The target is a leucine-rich repeat-containing N-terminal plant-type domain-containing protein from Arabis alpina, possibly just one domain of it: MDGPFPIKELKDLTNLELLDLSSNRFSGSIPGRELSNLVKLKALDLSGNDFSGSVELKVFVGICELKNMQELDLSRNKLVATI
The starting binder is a nanobody, a single antibody domain of 120 residues: QVQLQESGGGLVQAGGSLRLSCAASGSISSILSTDWDRQAPGKQRELVATITSDGSTKYADSVKGRFTISRDNAKNTVYLQMNSLKPEDTAVYYCNALILGRRVRVRNYWGQGTQVTVSS

Predicted starting complex, target first:
Amino acid sequence: MDGPFPIKELKDLTNLELLDLSSNRFSGSIPGRELSNLVKLKALDLSGNDFSGSVELKVFVGICELKNMQELDLSRNKLVATI
Amino acid sequence: QVQLQESGGGLVQAGGSLRLSCAASGSISSILSTDWDRQAPGKQRELVATITSDGSTKYADSVKGRFTISRDNAKNTVYLQMNSLKPEDTAVYYCNALILGRRVRVRNYWGQGTQVTVSS
Repeated sequence: MDGPFPIKELKDLTNLELLDLSSNRFSGSIPGRELSNLVKLKALDLSGNDFSGSVELKVFVGICELKNMQELDLSRNKLVATI
Repeated sequence: QVQLQESGGGLVQAGGSLRLSCAASGSISSILSTDWDRQAPGKQRELVATITSDGSTKYADSVKGRFTISRDNAKNTVYLQMNSLKPEDTAVYYCNALILGRRVRVRNYWGQGTQVTVSS
């Protein structure tokens, strides 16, 4: 799969516990604020994509608010450190 | 678990037609999105067509007007009708789908691919 993070398909799945989008061609920014609404997430794998941009405060703040999170993989993307 | 199986590939003359099928089986709550991709020898994989759960479709410019993506939700099957085939359409065709399983798990799944060969 390619294009942006598929937020329209996922935003209303509030009972979601696992999201595995690994090894695709998704690009653009990771929508950290919108992901924070998936409060039951335990595992998030976005590895092996073309997600880009700085690792912004919005991405980490949103993901860090997910208190049930046990596994997170953002490796093998085009992310860069925040200034 | 979930498995995707492509079928309907083969050898066809230029100007001919084929219909590909992508059947999903296993623990499926819903199919959120399905793509058809293709990869020709020595080339990068490219998107051919997409269908989302709301019925919206998207096509690569190279196949618009010739290819039609459709679905049968009762069979968990997505189709690619390929008309007016050209030698340039020769590739392995893969389906991939974003699937909600057990109402709590979203994963992306790939089929093994089906060969389409268009002779001149």

Structures and outcomes alike are computed: each verdict below comes from judging the interface in a predicted structure, and nothing has been measured. Residues are numbered sequentially along each chain as shown, so binder numbers do not follow an antibody scheme.

The site lies near the start of the target chain. It combines a short helix (E9, L10), a strand (L18, L19, D20) and the loops around them (M1, D2, P6, L13, N15, L16, E17, L21, N24). Much of it is greasy leucine, edged by the acids D2, E9, E17 and D20.

In the starting pose, the binder's CDR3 does most of the work. V104, V106 and N108 pair backbone to backbone with the target strand and its neighbors. V106 also presses its side chain against the target's L10, L16 and L19, while L98 covers M1, P6 and L21. R107 forms a salt bridge with D20, and N108 hydrogen-bonds to N24. From CDR1, L32 rests on E9, and S33 and D35 meet M1. In the framework, D37 forms a salt bridge with the target's R25. This is the first working design; each mutant below is compared with the working design of its moment.

What is V106W+N108L, a pair of CDR3 replacements, likely to do to binding?
Result: Likely diminish it, and by a lot. The working design stays. V106 fills a leucine pocket made by the target's L10, L16 and L19, while N108 bonds with N24 and pairs with D20. The mutant gives no reliable pose, so its new contacts can't be read. Tryptophan may be too large for the space valine fills, and leucine can't replace asparagine's polar bond, but the pair doesn't show which change matters more.

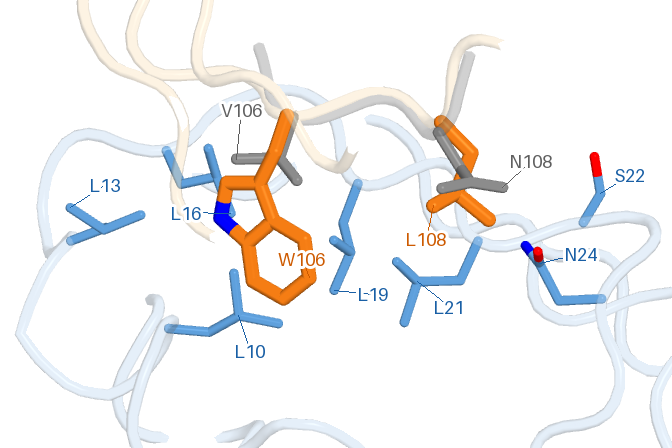
Close-up of V106W+N108L laid onto the earlier pose, with the old side chains gray, the new ones orange and the target's residues blue, including L10, L16, L19 and N24. Dashes in these pictures mark polar contacts in a single prediction; a bond that most other predictions lack is treated as absent in the text.

Rank N108R, a single CDR3 replacement, against the working design: which binds the target more strongly?
Result: The working design, by a wide predicted margin, so it stays. N108 touches the target's N24 and hydrogen-bonds to it, beside D20. With arginine the prediction settles on no dependable pose, and no replacement contacts can be named. A likely reason is size: arginine is much longer than asparagine.

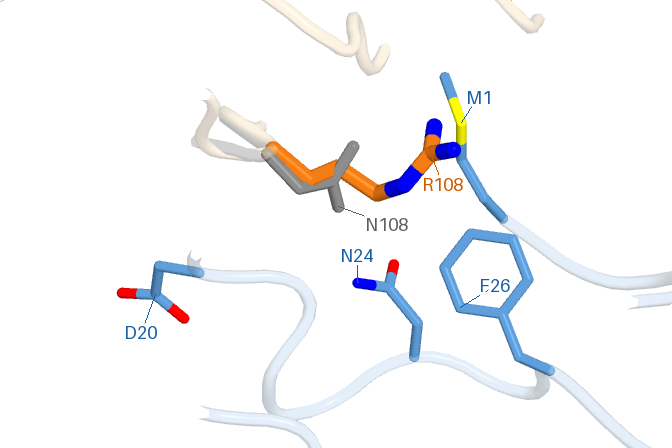
Close-up of N108R laid onto the earlier pose, near the target's M1, D20, N24 and F26.

Is L32G, in CDR1, likely to make the binder stickier toward the target?
Result: No, likely far less sticky. The working design is unchanged. L32 lies against the target's E9, its only listed partner. Glycine has no side chain to offer there, and the mutant's pose can't be trusted. Losing that bulk probably hurts, though one modest contact seems a thin explanation for so large a predicted fall.

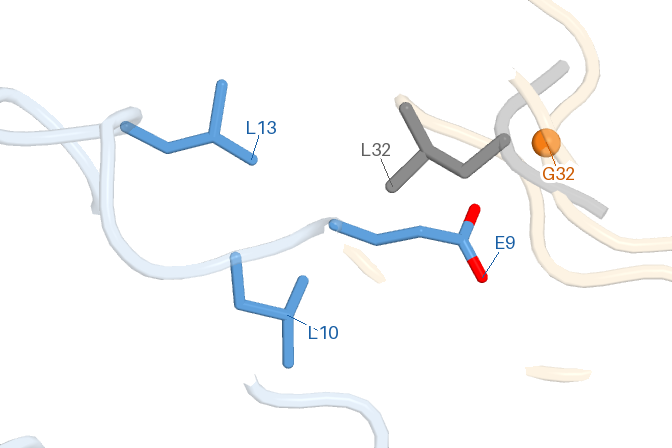
Close-up of L32G, near the target's E9, L10 and L13.

Would V104E, in CDR3, be considered an affinity-maturing change?
Result: Yes, it is predicted to mature affinity. V104 touches the target's E17 and pairs through its backbone with E17 and L18. E104 keeps that pairing and widens the side-chain contact to N15, L16 and E17, although the binder's L100 loses its hold on L13. The longer, polar side chain plausibly suits this mixed patch, but E17 is also an acid, so charge doesn't explain the gain. The working design now carries V104E.

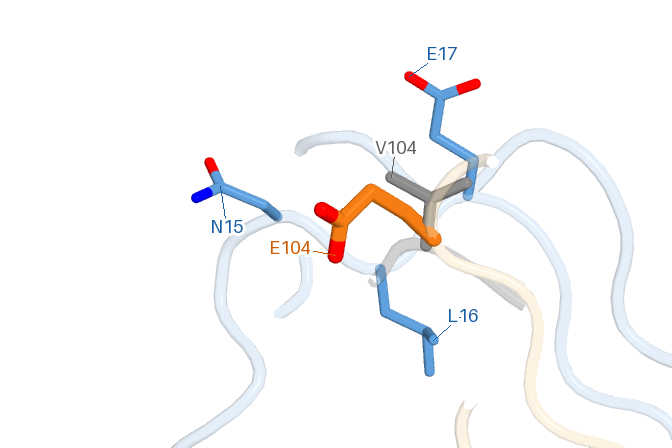
Close-up of V104E, near the target's N15, L16 and E17.

What is A97S+N108R, two CDR3 replacements, likely to do to binding?
Result: Likely diminish it, severely. The working design stays. Before the change, A97 only grazes the target's M1, while N108 touches M1 and hydrogen-bonds to N24. In the mutant the binder sits elsewhere: R108 reaches the backbone of L66 and M69 and lies against Q70, and S97 has no lasting contact. The long arginine again seems a poor fit beside N24, though here it comes with a second change.

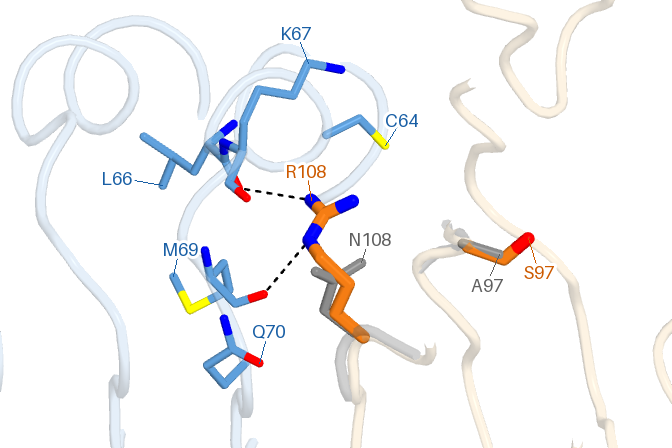
Close-up of A97S+N108R with the old binder laid onto the new pose, near the target's C64, L66, K67, M69 and Q70.

Rank R107P, in CDR3, against the working design: which binds the target more strongly?
Result: The working design, by a wide predicted margin, and it is kept. R107 lies on the target's L18 and forms a salt bridge with D20. P107 merely brushes both. Nearby, N108 gains contact with D20 and a bond to the backbone of S22, but loses its bond to N24, and V106 loses L10. Proline carries no charge, so it can't answer the acid D20, which probably accounts for part of the drop.

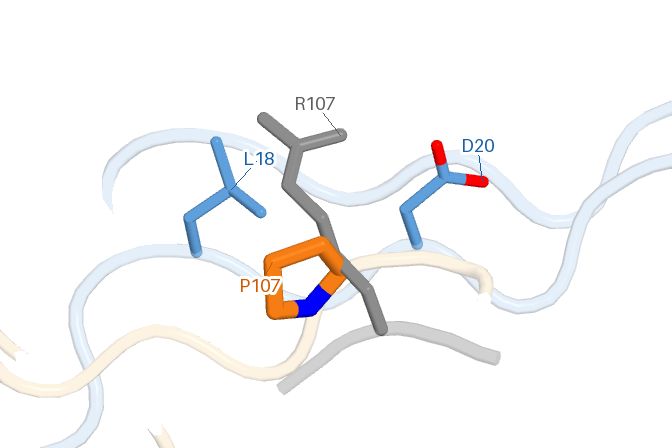
Close-up of R107P, near the target's L18 and D20.

Is N96F+E104W, both in CDR3, likely to make the binder stickier toward the target?
Result: No, likely far less sticky. The working design stays. N96 makes only glancing contact with the target's M1, whereas E104 covers N15, L16 and E17 and pairs with the strand. No credible pose emerges for the mutant. Tryptophan's bulky, mostly greasy ring may suit the polar part of that patch badly, but the loss can't be assigned to either replacement alone.

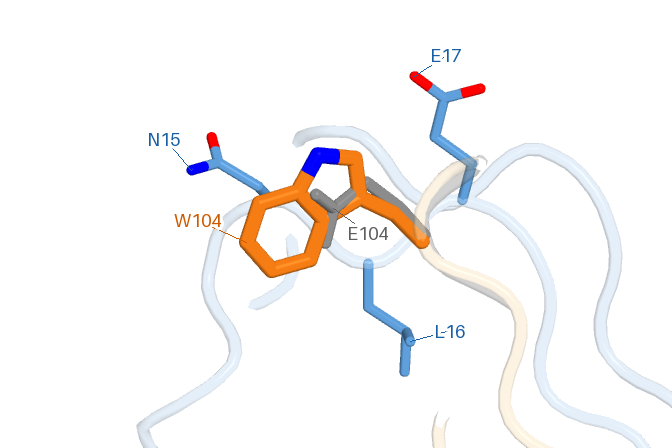
Close-up of E104W from the N96F+E104W mutant, near the target's N15, L16 and E17.

Would N108H, in CDR3, be considered an affinity-maturing change?
Result: No, it is predicted to erode affinity, clearly but not drastically. The working design stays. N108 touches the target's M1 and hydrogen-bonds to N24. H108 keeps both and adds contact with N24, so the contact list doesn't account for the loss. D35 does move close to D2, acid beside acid. Histidine's larger ring may simply be an awkward fit here.

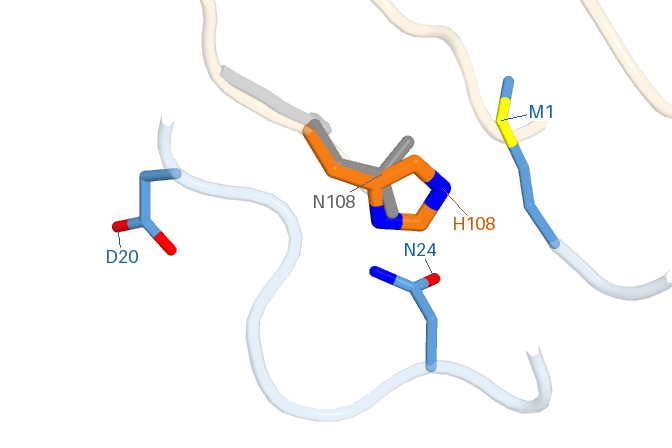
Close-up of N108H, near the target's M1, D20 and N24.

What is L32F+R107K, one replacement in CDR1 and one in CDR3, likely to do to binding?
Result: Likely diminish it, by a plain margin. The working design stays. F32 reaches further than L32, touching the target's L10 and L13 as well as E9. K107 still touches L18 and D20, but the salt bridge that R107 makes with D20 is gone. K58 gains a salt bridge with D2, and D35 a bond to the backbone of M1, while L98 loses M1 and P6. The lost charge pairing and the thinner L98 contact may outweigh the gains; the two edits can't be separated.

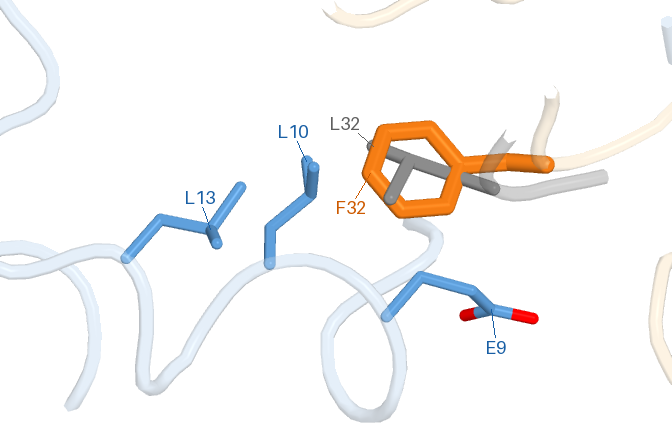
Close-up of L32F from the L32F+R107K mutant, near the target's E9, L10 and L13.

Rank S33P+L100Y, one replacement in CDR1 and one in CDR3, against the working design: which binds the target more strongly?
Result: The mutant is predicted to be stronger. S33 and L100 both sit loosely in the working design. P33 settles against the target's M1 and E9, and Y100 makes firm contact with L13 and L16. S53 also gains two hydrogen bonds to E9, one through its backbone and one through its side chain. In exchange, L32 loses its firm hold on E9 and R45 its bond to R25. Tyrosine's broad ring probably covers the leucines better, but the gain belongs to the pair. Both replacements join the working design.

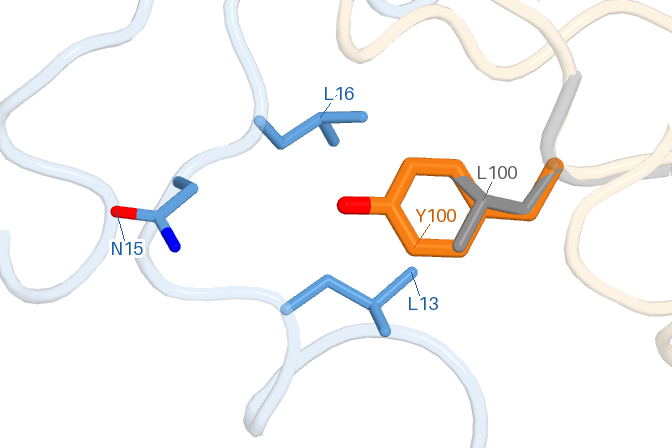
Close-up of L100Y from the S33P+L100Y mutant, near the target's L13, N15 and L16.

Is T52F+E104S, in CDR2 and CDR3, likely to make the binder stickier toward the target?
Result: No, likely less sticky, by a plain margin. The working design stays. Position 52 only grazes the target's E9 with either residue. S104 keeps the backbone pairing with E17 and L18, touches L16 and E17, and bonds to the backbone of N15, but no longer lies against N15 as E104 does. N96 also loses its bond to the backbone of M1. Serine's shorter reach is a plausible cause, with T52F not ruled out.

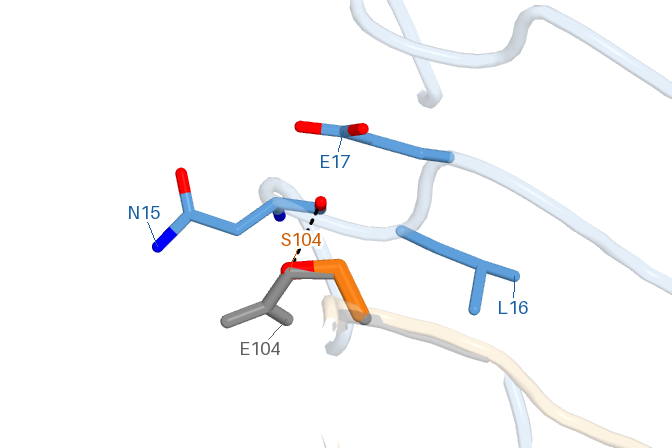
Close-up of E104S from the T52F+E104S mutant, near the target's N15, L16 and E17.

Would Y100H, in CDR3, be considered an affinity-maturing change?
Result: No, affinity is predicted to stay flat. The working design keeps Y100. That tyrosine touches the target's L13 and L16; H100 holds L13 and lets go of L16. The lost contact makes no visible difference to the prediction. Both side chains are aromatic rings, which may be enough to serve this spot.

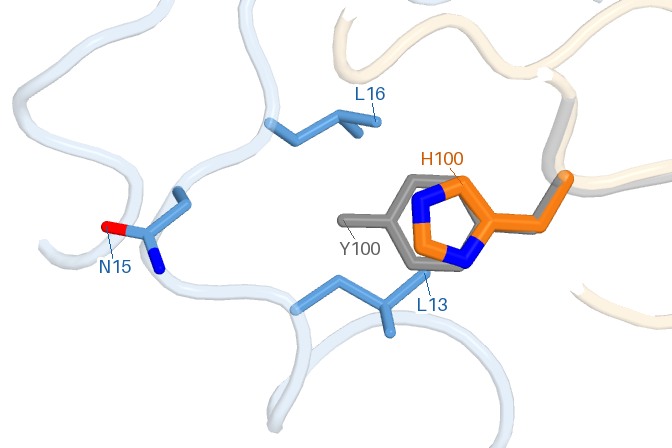
Close-up of Y100H, near the target's L13, N15 and L16.

What is L98D+E104D, a pair of CDR3 replacements, likely to do to binding?
Result: Likely diminish it, heavily. The working design stays. L98 lies on the target's M1 and L21, and D98 has no lasting contact at all. D104 barely meets L18, where E104 covers N15, L16 and E17 and pairs with the strand. The whole pose shifts too. Putting a charge where a greasy side chain met greasy partners is a likely cause, and aspartate is also shorter than glutamate, but the two effects are tangled.

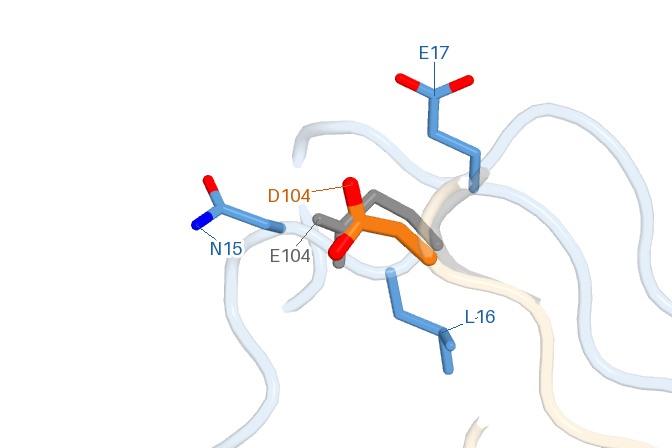
Close-up of E104D from the L98D+E104D mutant, near the target's N15, L16 and E17.

Rank S53N, in CDR2, against the working design: which binds the target more strongly?
Result: The working design, by a plain predicted margin, so it stays. S53 hydrogen-bonds to the target's E9 through both its backbone and its side chain. N53 still lies against E9, but neither bond remains. Asparagine is polar too, so polarity alone isn't enough; serine's smaller size may be what lets it sit close enough.

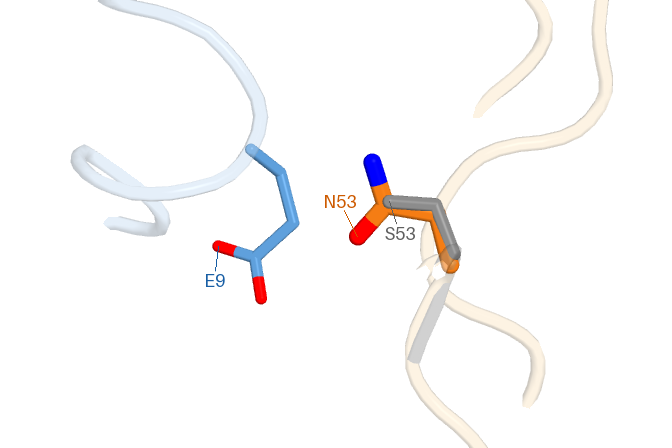
Close-up of S53N, near the target's E9.

Is L32V+Y100V, in CDR1 and CDR3, likely to make the binder stickier toward the target?
Result: No, likely far less sticky. The working design stays. L32 now has only light contact with the target's E9, L10 and L13, while Y100 sits firmly on L13 and L16. The mutant yields no pose worth reading. Valine is smaller than either residue it replaces, so lost coverage of the leucines is a reasonable guess, without saying which position costs more.

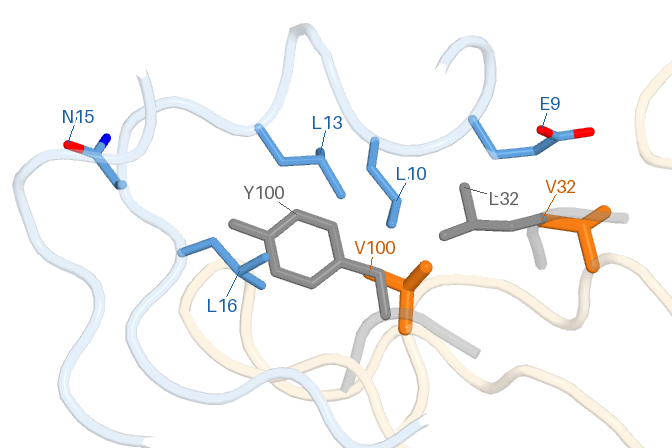
Close-up of L32V+Y100V, near the target's E9, L10, L13, N15 and L16.

Would S29F+N108S, in CDR1 and CDR3, be considered an affinity-maturing change?
Result: Yes, it is predicted to mature affinity. Position 29 has no lasting contact with the target before or after. At 108, asparagine's backbone pairing with D20 gives way to a hydrogen bond between S108 and N24. That is a swap more than a clear gain, so the contacts only partly explain the improvement. A small polar residue may fit well beside N24, but F29 could also contribute indirectly. The working design takes on both replacements.

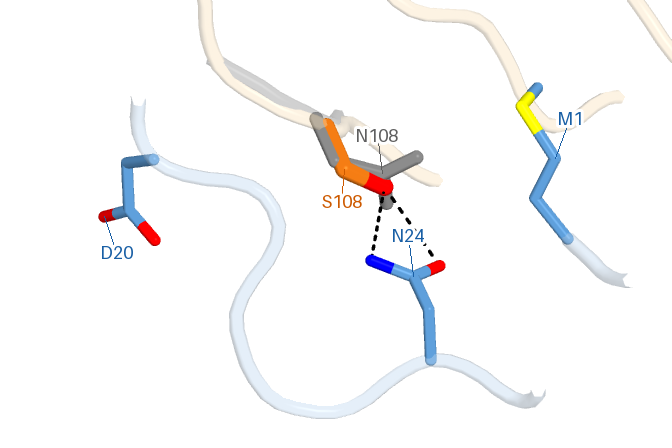
Close-up of N108S from the S29F+N108S mutant, near the target's M1, D20 and N24.

What is D35E, in CDR1, likely to do to binding?
Result: Likely diminish it, by a large margin. The working design stays. D35 touches the target's M1, although it also sits near D2, an acid like itself. E35 has no lasting contact, and the pose shifts: N96 loses M1 entirely, and E104 loses L16. The charge is the same, so the extra length of glutamate is the likelier culprit.

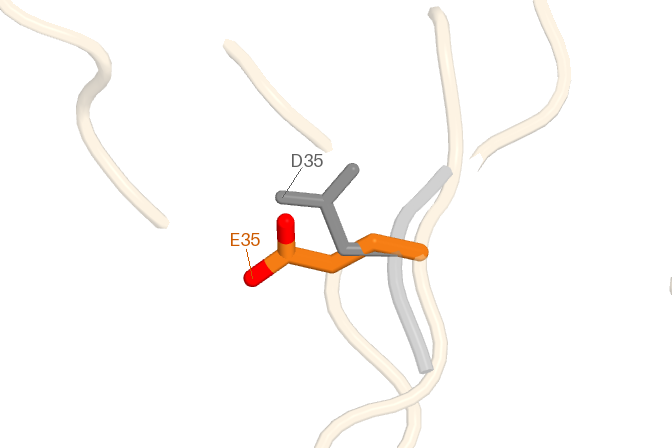
Close-up of D35E with the old binder laid onto the new pose, where no target residue is close enough to be drawn.

Rank N96G, in CDR3, against the working design: which binds the target more strongly?
Result: Neither; the prediction has them about equal, and the working design keeps N96. That asparagine touches the target's M1 and hydrogen-bonds to its backbone. G96 only grazes M1, but the binder's P33 and W110 now touch it instead. Those new contacts may make up for the lost bond.

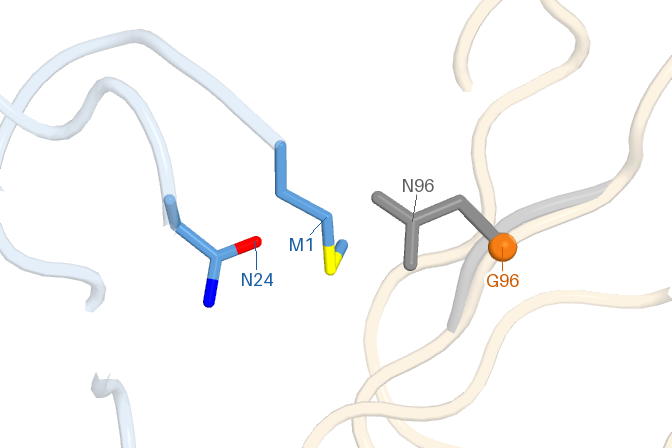
Close-up of N96G, near the target's M1 and N24.

The last working design is therefore the best of the series, carrying S29F, S33P, L100Y, V104E and N108S, and it is predicted to bind far more strongly than the start: QVQLQESGGGLVQAGGSLRLSCAASGSIFSILPTDWDRQAPGKQRELVATITSDGSTKYADSVKGRFTISRDNAKNTVYLQMNSLKPEDTAVYYCNALIYGRRERVRSYWGQGTQVTVSS

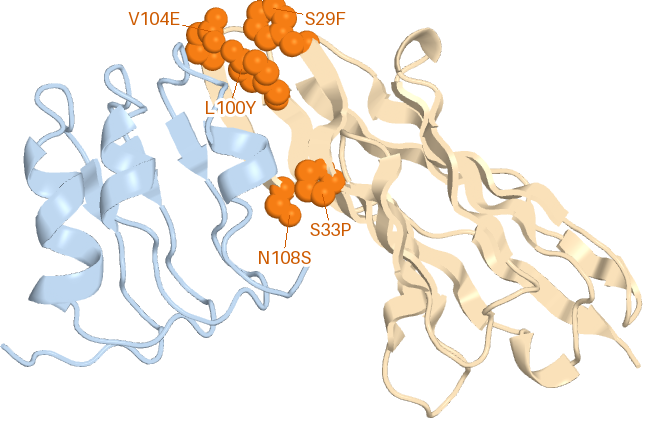
The whole final complex, with the target pale blue, the binder pale orange and the side chains that differ from the start shown as orange spheres.

What does this target want from a binder? The predictions favor a CDR3 that runs along the target's L18 to D20 strand, with a different kind of side chain at each step. Whether any of these designs really binds remains unknown.

At 106, a medium-sized greasy residue such as valine fills the space between L10, L16 and L19; tryptophan fared badly there, though only alongside a second change. At 98, leucine suits M1, P6 and L21, and a charge looks unwise, again with a partner edit clouding the case. At 100, an aromatic ring over L13 is favored: tyrosine and histidine come out level, while valine was part of a failed pair.

At 107, arginine answers the acid D20. Proline alone is predicted to be very costly, and lysine came with a loss in a pair. At 104, glutamate beat valine in a clean comparison. Tryptophan, serine and aspartate all appeared in weaker mutants, each with another replacement, so a long polar side chain is the best-supported choice, not a proven rule.

At 108, beside N24, keep the residue small and polar. Arginine and histidine each lose when tested alone, and serine arrived in an improved pair. At 53, serine bonds to E9 in a way asparagine does not. In CDR1, keep aspartate at 35, since even one more carbon is predicted to be costly, and keep leucine at 32, where glycine fails outright. Proline at 33 is promising but was never tested alone. Position 96 looks tolerant, since glycine serves about as well as asparagine.

The broad warnings are to avoid oversized side chains in fitted spots, charges facing the leucines, and any change that leaves D20 without its partner.